# Tuning a minibinder against a DUF4625 protein

The target was a DUF4625 domain-containing protein from Carboxylicivirga.

Target sequence: MNKKIYRTTLYLIMVVGLLSGSCSKDEPGDSMAPTAVFTSPLTETVYQRGQSIIVNASFEDDNELSHVEVSIEEAQVLKGWNTPWETSEVIELSGKSQNLSAYELFGEAIPMDIKSGVYNLEFMVVDKQFNFANYNMVLTIE

Starting binder: QDQQPGYNNYRNQNIPGVSVMEQYMMYKMMKDMRIPPMVLERMLLTGDVEGELERYLEYQRKRQQ

Predicted structure:
Amino acid sequence: MNKKIYRTTLYLIMVVGLLSGSCSKDEPGDSMAPTAVFTSPLTETVYQRGQSIIVNASFEDDNELSHVEVSIEEAQVLKGWNTPWETSEVIELSGKSQNLSAYELFGEAIPMDIKSGVYNLEFMVVDKQFNFANYNMVLTIE
Amino acid sequence: QDQQPGYNNYRNQNIPGVSVMEQYMMYKMMKDMRIPPMVLERMLLTGDVEGELERYLEYQRKRQQ
């Protein structure tokens, strides 16, 4: 697909057009976004290639959690010899409260062959009603 | 952006006429286009998607010069 900004803009216009022209329904009482508290990773943590990013976190929702969508990508595009690390994962959650304890993010250590630099790590916590909250950490990988 | 405490950068809003599912889908599309959540928020609150998008794209062009 292609990168056409025109095509992406067209999809966006179509989605907004549907929102403007459709009957909206919203459910009272359960429109609160879920919350997360992280013990690790924390923003500005420095990692070495070959280390694992270990997640210790608690997630809560007033109704029912669904999942957390996690992604990492380069924060600043710099010229370099190696390819920036870019990957993602979906972690299933359940209940009104769940912890991750010593969870190895992405199921692997930081690859040895990626570009060193500054990265954005994002967690988007989603509940069963599609309430969501985005949490972001800036990490350094050496 | 950056910071501490509270790593929360964005969350769904209570916007009349816009369901949470619609916000979730739009947020994911805007993120894929690398559009900041504040631009999405303005689009939803004003109802002027084209205008807010054009302002953002013009800002991006000026930043790259």

Every structure here was predicted, and every verdict on binding was computed from the modelled interface rather than measured.

## The first helix and the strand

Round 1 made the change K28R in the starting binder, the initial parent sequence. K28, in the binder's first helix, formed a salt bridge with target E69 and lay against target M124. The variant underperformed in silico and was dropped, with no reliable pose to inspect. Arginine keeps the charge, so its broader tip may have fitted this site less well.

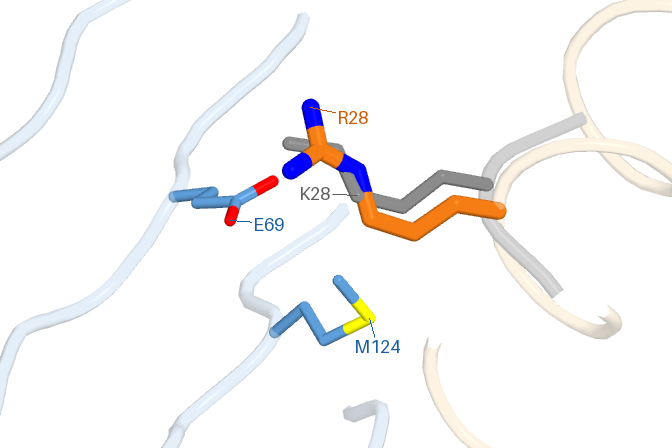
K28R beside target E69 and M124, with the old side chain in gray, the new one in orange and target residues in blue. Each close-up shows one of several predicted models, with close polar atoms joined by dashes; a bond that most other predictions lack is treated as absent in the text.

Round 2 combined Y24R/M26Y in the same helix. Y24 hydrogen-bonded to target E69 amid target M124, V126, F130 and F132, while M26 touched target V15 and V16. The pair underperformed the parent sequence and could not be placed with confidence. Putting a charge where a ring had covered a hydrophobic patch was a plausible cost, though M26Y may have contributed.

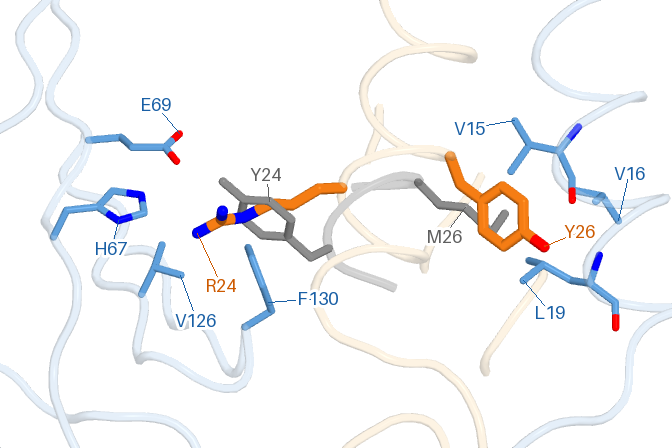
Y24R/M26Y overlaid on the parent pose, near target V15, V16, E69, V126 and F130.

In round 3, Y7I/N12Y altered the loops flanking the binder's strand. Y7 contacted target L42, T43, Y135 and M137 and made a backbone hydrogen bond with target N136. N12 nestled against target N131 and F132, hydrogen-bonding to both. This design underperformed, and its pose was uncertain. Either the loss of a broad ring or the crowding of a small polar site could have been responsible.

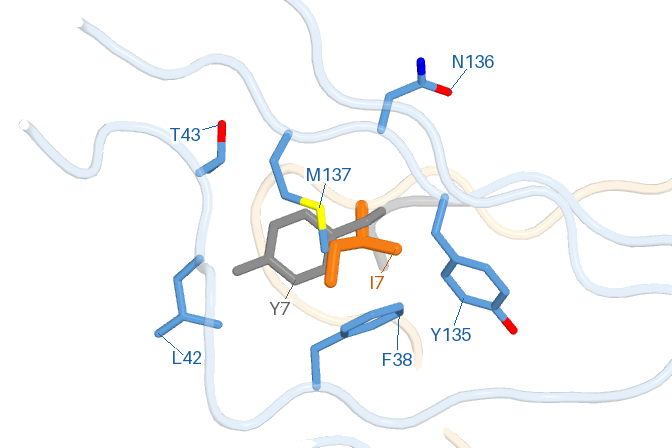
Y7I among target F38, L42, T43, Y135, N136 and M137.

## The connecting loop and the start of the helix

Round 4 tried N14D at a loop residue that only grazed target S31. It underperformed in silico, yielding no dependable pose. So faint a contact did not explain the result.

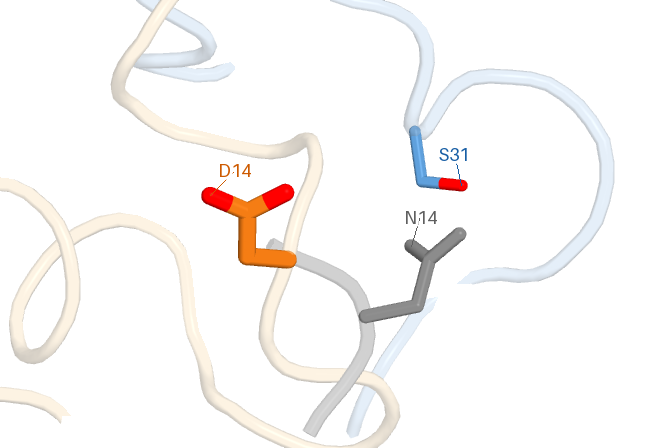
N14D overlaid on the parent pose, next to target S31.

Round 5 brought M21F/Q23V to the first helix, where M21 rested on target F130 and Q23 on target F132. The variant underperformed, with no trustworthy placement. A rigid ring may have fitted worse than flexible methionine, and valine tends to disfavor helices, but the two effects could not be separated.

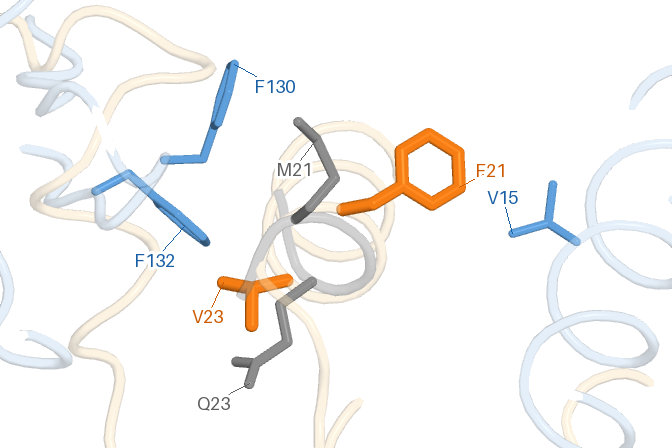
M21F/Q23V overlaid on the parent pose, with target V15, F130 and F132.

Round 6 tested N12W alone, replacing the asparagine that hydrogen-bonded to target N131 and the backbone of target F132. Tryptophan underperformed and left the binding mode unresolved. The site probably needed a compact polar side chain.

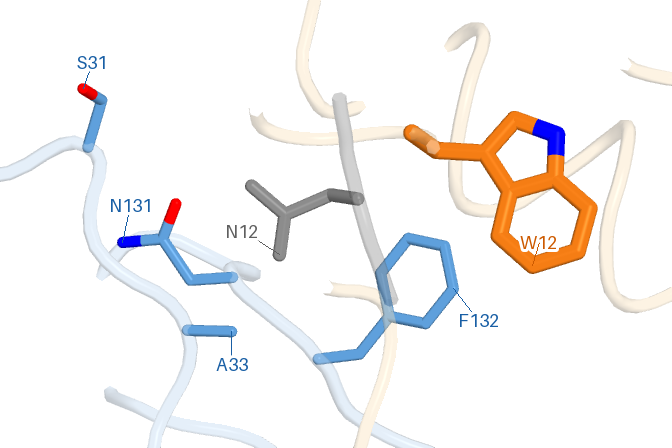
N12W overlaid on the parent pose, near target S31, A33, N131 and F132.

Round 7 paired M21N/E50R. M21 lay on target F130, whereas E50, in the second helix, had no consistent partner. Together they underperformed in silico, and no clear pose emerged. Like round 5, this suggested that methionine suited the target's ring, although neither round isolated position 21.

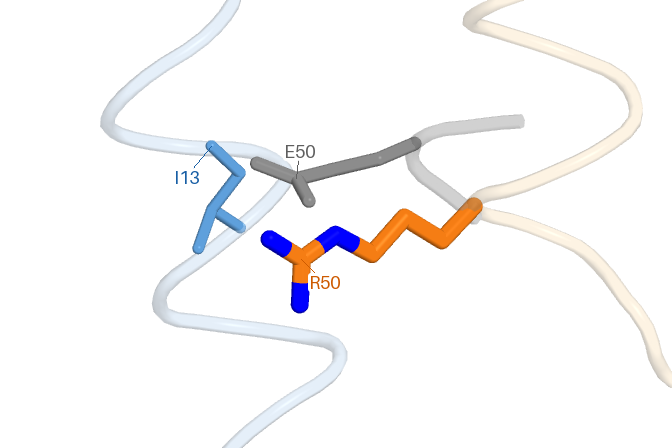
E50R overlaid on the parent pose, with target I13.

In round 8, N14S/S19F replaced loop residues that brushed target S31 and S24, respectively. The design underperformed and lacked a reliable pose. These light contacts offered no clear reason, though the loop's own shape may have mattered.

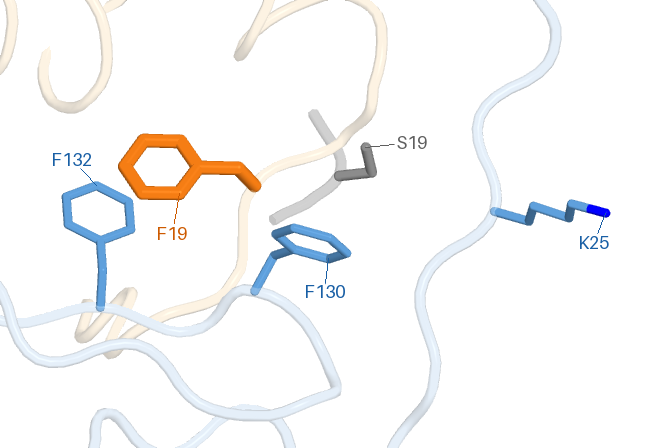
S19F overlaid on the parent pose, near target K25, F130 and F132.

Round 9 introduced N12Q/N14K, changing both the partner of target N131 and F132 and the residue that skimmed target S31. It underperformed the parent sequence, and its placement was doubtful. Glutamine keeps the amide but reaches one carbon farther, so exact length may have mattered at position 12. N14K could equally have been the cause, given round 4.

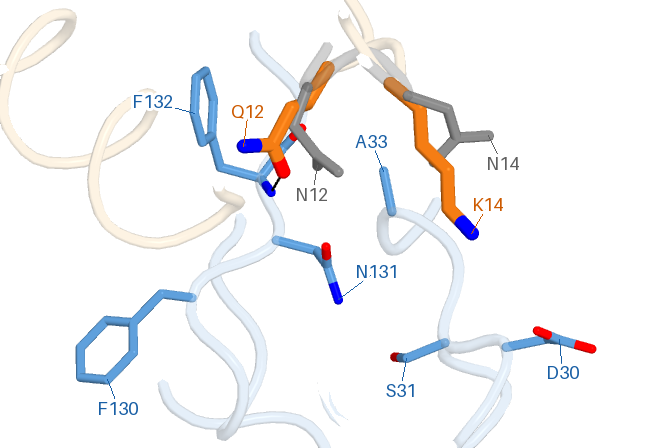
N12Q/N14K with target D30, S31, N131 and F132.

## The middle of the first helix and the strand pairing

Round 10 made P36M at a first-helix position with no persistent target contact. The variant underperformed in silico and gave no credible pose, an outcome the contacts left unexplained.

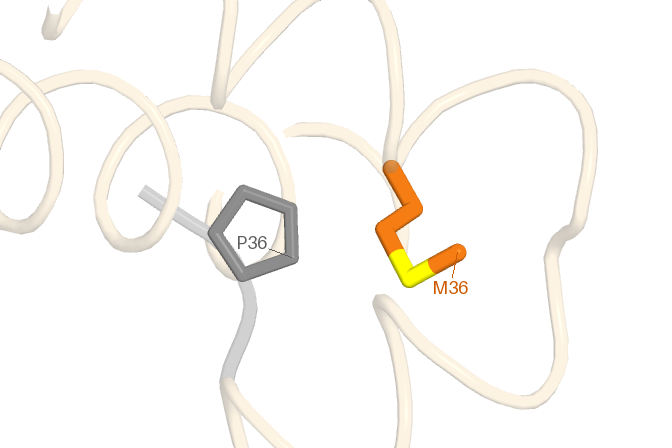
P36M overlaid on the parent pose, with no target residue close enough to draw.

Round 11 tried K31R at a lysine that formed a salt bridge with target E122. The result was about level with the parent sequence, which was retained. R31 only brushed target E122 and M124. In a shifted pose, binder M29, M30 and M33 reached target I13, L10 and Y6, respectively, while binder Y7 left target T43. The added hydrophobic contacts may have offset the lost salt bridge.

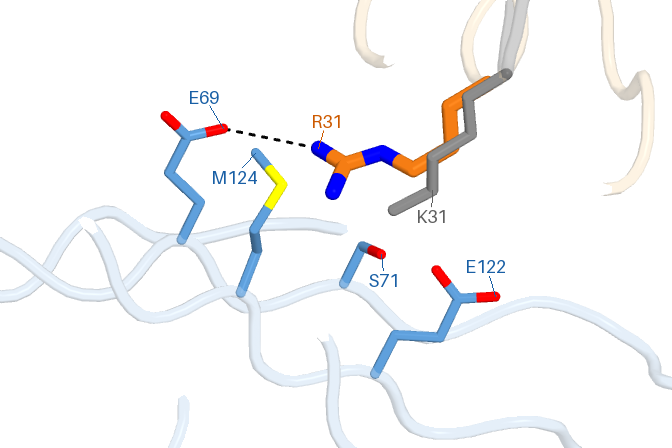
K31R beside target E69, S71, E122 and M124.

In round 12, I35R placed a charge at a helix position that had no regular partner on the target. It underperformed, and the complex could not be modelled confidently. Arginine here was not enough by itself, and the starting binder remained the parent sequence.

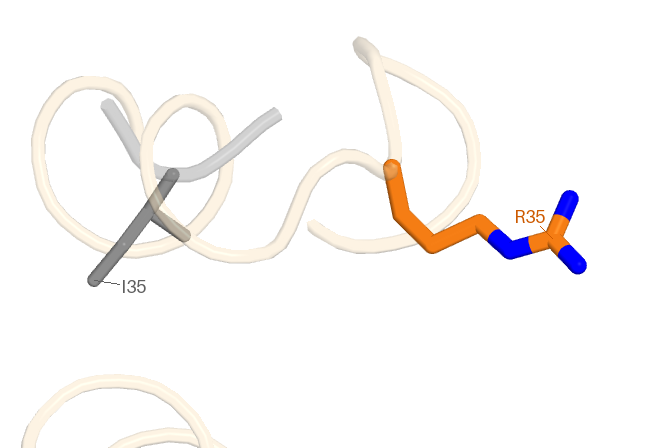
I35R overlaid on the parent pose, with no target residue near enough to show.

Round 13 combined N9I/I35R. N9, in the strand, shared a backbone hydrogen bond with target N134, and I35 had no stable contact. The pair outperformed in silico and became the parent sequence.

I9 now lay against target Y135, and R35 formed salt bridges with target E73 and E86. The pose moved, bringing binder D2 to target Y135 and binder Q4 to target V37, while binder Y7 lost target L42, T43 and its backbone bond to N136. Isoleucine favors strands and offers a nonpolar face to a tyrosine ring, so it may have settled the binder where R35 could reach the glutamates. Comparison with round 12 showed that N9I mattered when R35 was present, but N9I was never tested alone.

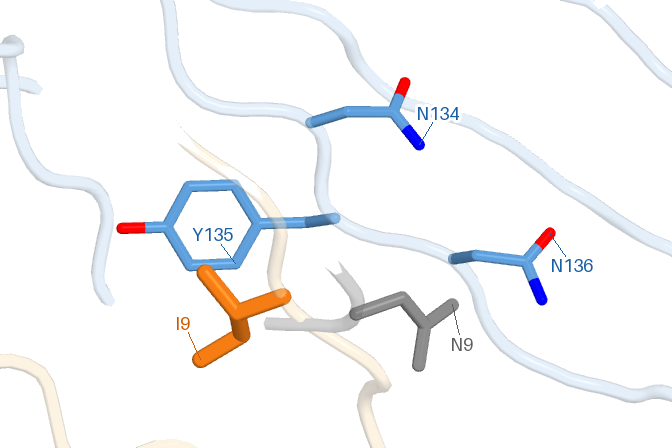
N9I alongside target N134, Y135 and N136.

Round 14 applied P36M to this new background, in which P36 touched target V77. The variant outperformed the parent sequence and was carried forward. M36 had no lasting target contact, but the pose shifted again. Binder M38 gained target E74 and Q76, and binder Y7 gained target N136, while binder M26 and M29 lost target L18 and M14, respectively. Proline distorts helices, so its removal may have repositioned its neighbors. Given round 10, that apparently helped only once this stretch lay against the target.

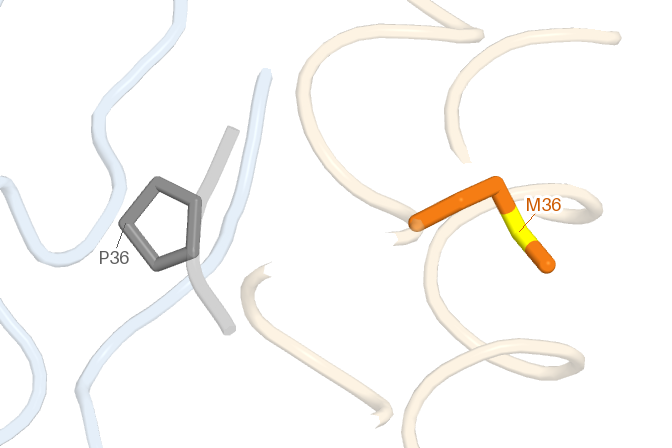
P36M with the previous binder overlaid on the new pose and no target residue close enough to draw.

## The second helix and the span of the first

Round 15 made R63W near the end of the second helix, where R63 lightly touched target S88. It roughly matched the parent sequence in silico and was not kept. W63 lay against target S71 and S88, but small polar serines probably offered a large ring little hydrophobic burial.

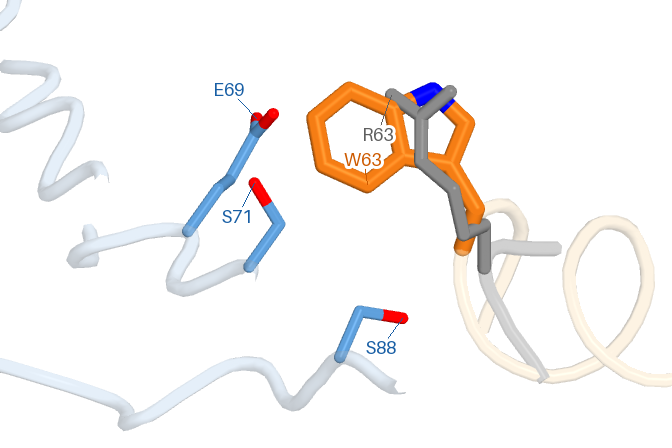
R63W near target E69, S71 and S88, with the previous binder overlaid on the new pose.

In round 16, P37E/L44E changed two first-helix residues, neither in sustained contact with the target. This design outperformed the parent sequence and replaced it. E37 just reached target R7, and E44 still had no steady partner. Elsewhere, binder Y59 gained target S88 and binder Y7 lost its contact with target N136. Direct contacts explained little. Removing another proline may have regularized the helix, or glutamate may have suited position 44 better than a hydrophobic leucine, but neither change was isolated.

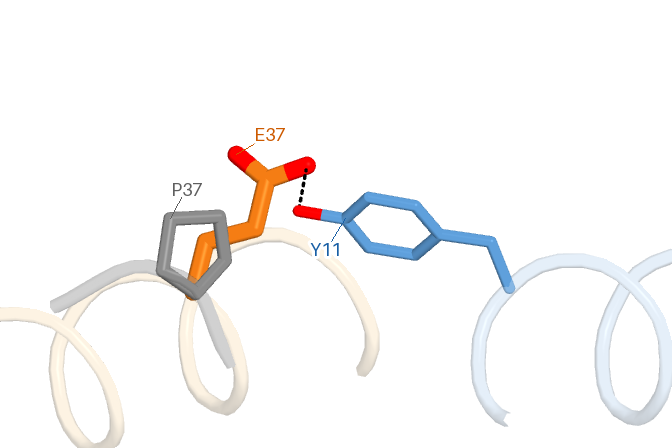
P37E with target Y11, the previous binder overlaid on the new pose.

Round 17 tried M29L/E41L, where M29 leaned on target L18 and E41 on target V77. Performance in silico was essentially unchanged, so the parent sequence stayed. L29 contacted target Y11 and M14 instead, L41 remained on target V77, and binder Y7 regained target N136. The leucines seemed to exchange one set of contacts for another of similar value.

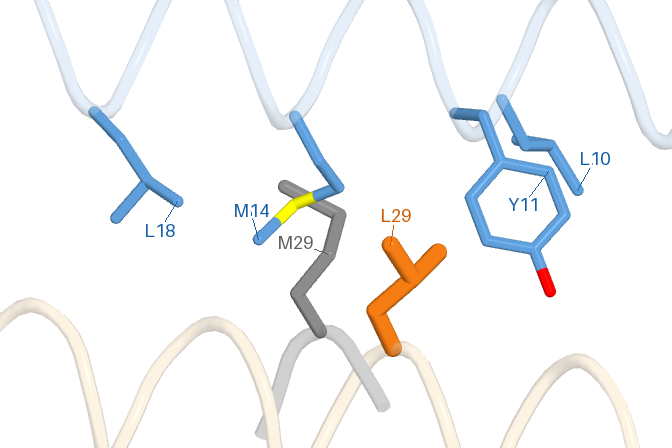
M29L among target L10, Y11, M14 and L18.

Round 18 combined K31R/R35F. K31 had a salt bridge to target E122 and a hydrogen bond to target N134, while R35 paired with target E73 and E86. The variant underperformed by a large margin, had no reliable pose and was discarded. Phenylalanine cannot balance two carboxylates, making R35F the likelier cause. However, K31R had been neutral only in an earlier background and could have contributed here.

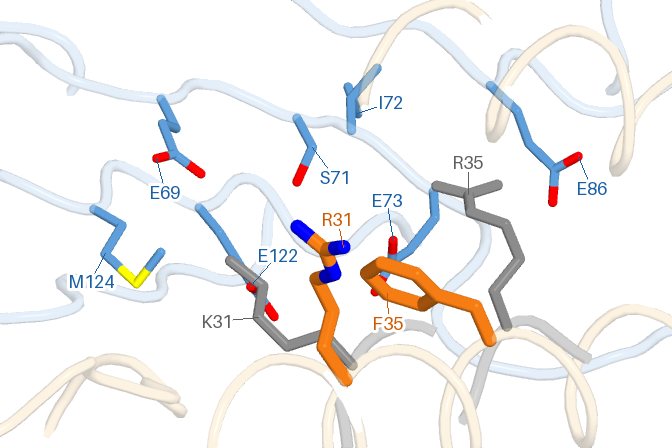
K31R/R35F overlaid on the parent pose, near target E69, E73, E86, E122 and M124.

## The interface as a whole

The best design came from round 16 and carried N9I/I35R/P36M/P37E/L44E. It far outperformed the starting binder in silico, and its interface was predicted with confidence.

Final binder: QDQQPGYNIYRNQNIPGVSVMEQYMMYKMMKDMRRMEMVLERMELTGDVEGELERYLEYQRKRQQ

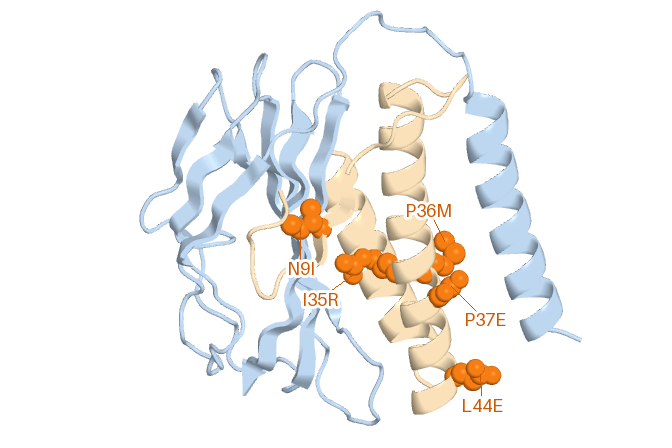
The final complex, with the target in pale blue, the binder in pale orange and side chains that differ from the start as orange spheres.

The predictions favored a binder whose strand and flanking loop paired with the target's backbone from F132 to N136, through binder N8, Y10 and N12. The preferred side chains there were an aromatic Y7 against target F38, F123, Y135 and M137, a branched hydrophobic I9 on target Y135, and a short amide at position 12.

Along the first helix, they favored nonpolar and aromatic residues (V20, M21, Y24 and Y27) over the target's patch of M124, V126, F130 and F132. Positive charges met the target's glutamates: binder K28 with E69, K31 with E122, R35 with E73 and E86, and R42 with E74 and E86. Several of these positions were never varied, so their roles rested on the modelled contacts alone. R35 was favored only alongside I9, and replacing the prolines at 36 and 37 accompanied gains only after that pair was in place.

The predictions argued against enlarging N12, replacing N14 or exchanging K28 for arginine. Paired changes also cast doubt on disturbing Y7, M21 or Y24, or on removing the charge of an engaged R35. Extra hydrophobic side chains at positions 41 and 63 brought no evident gain in predicted binding.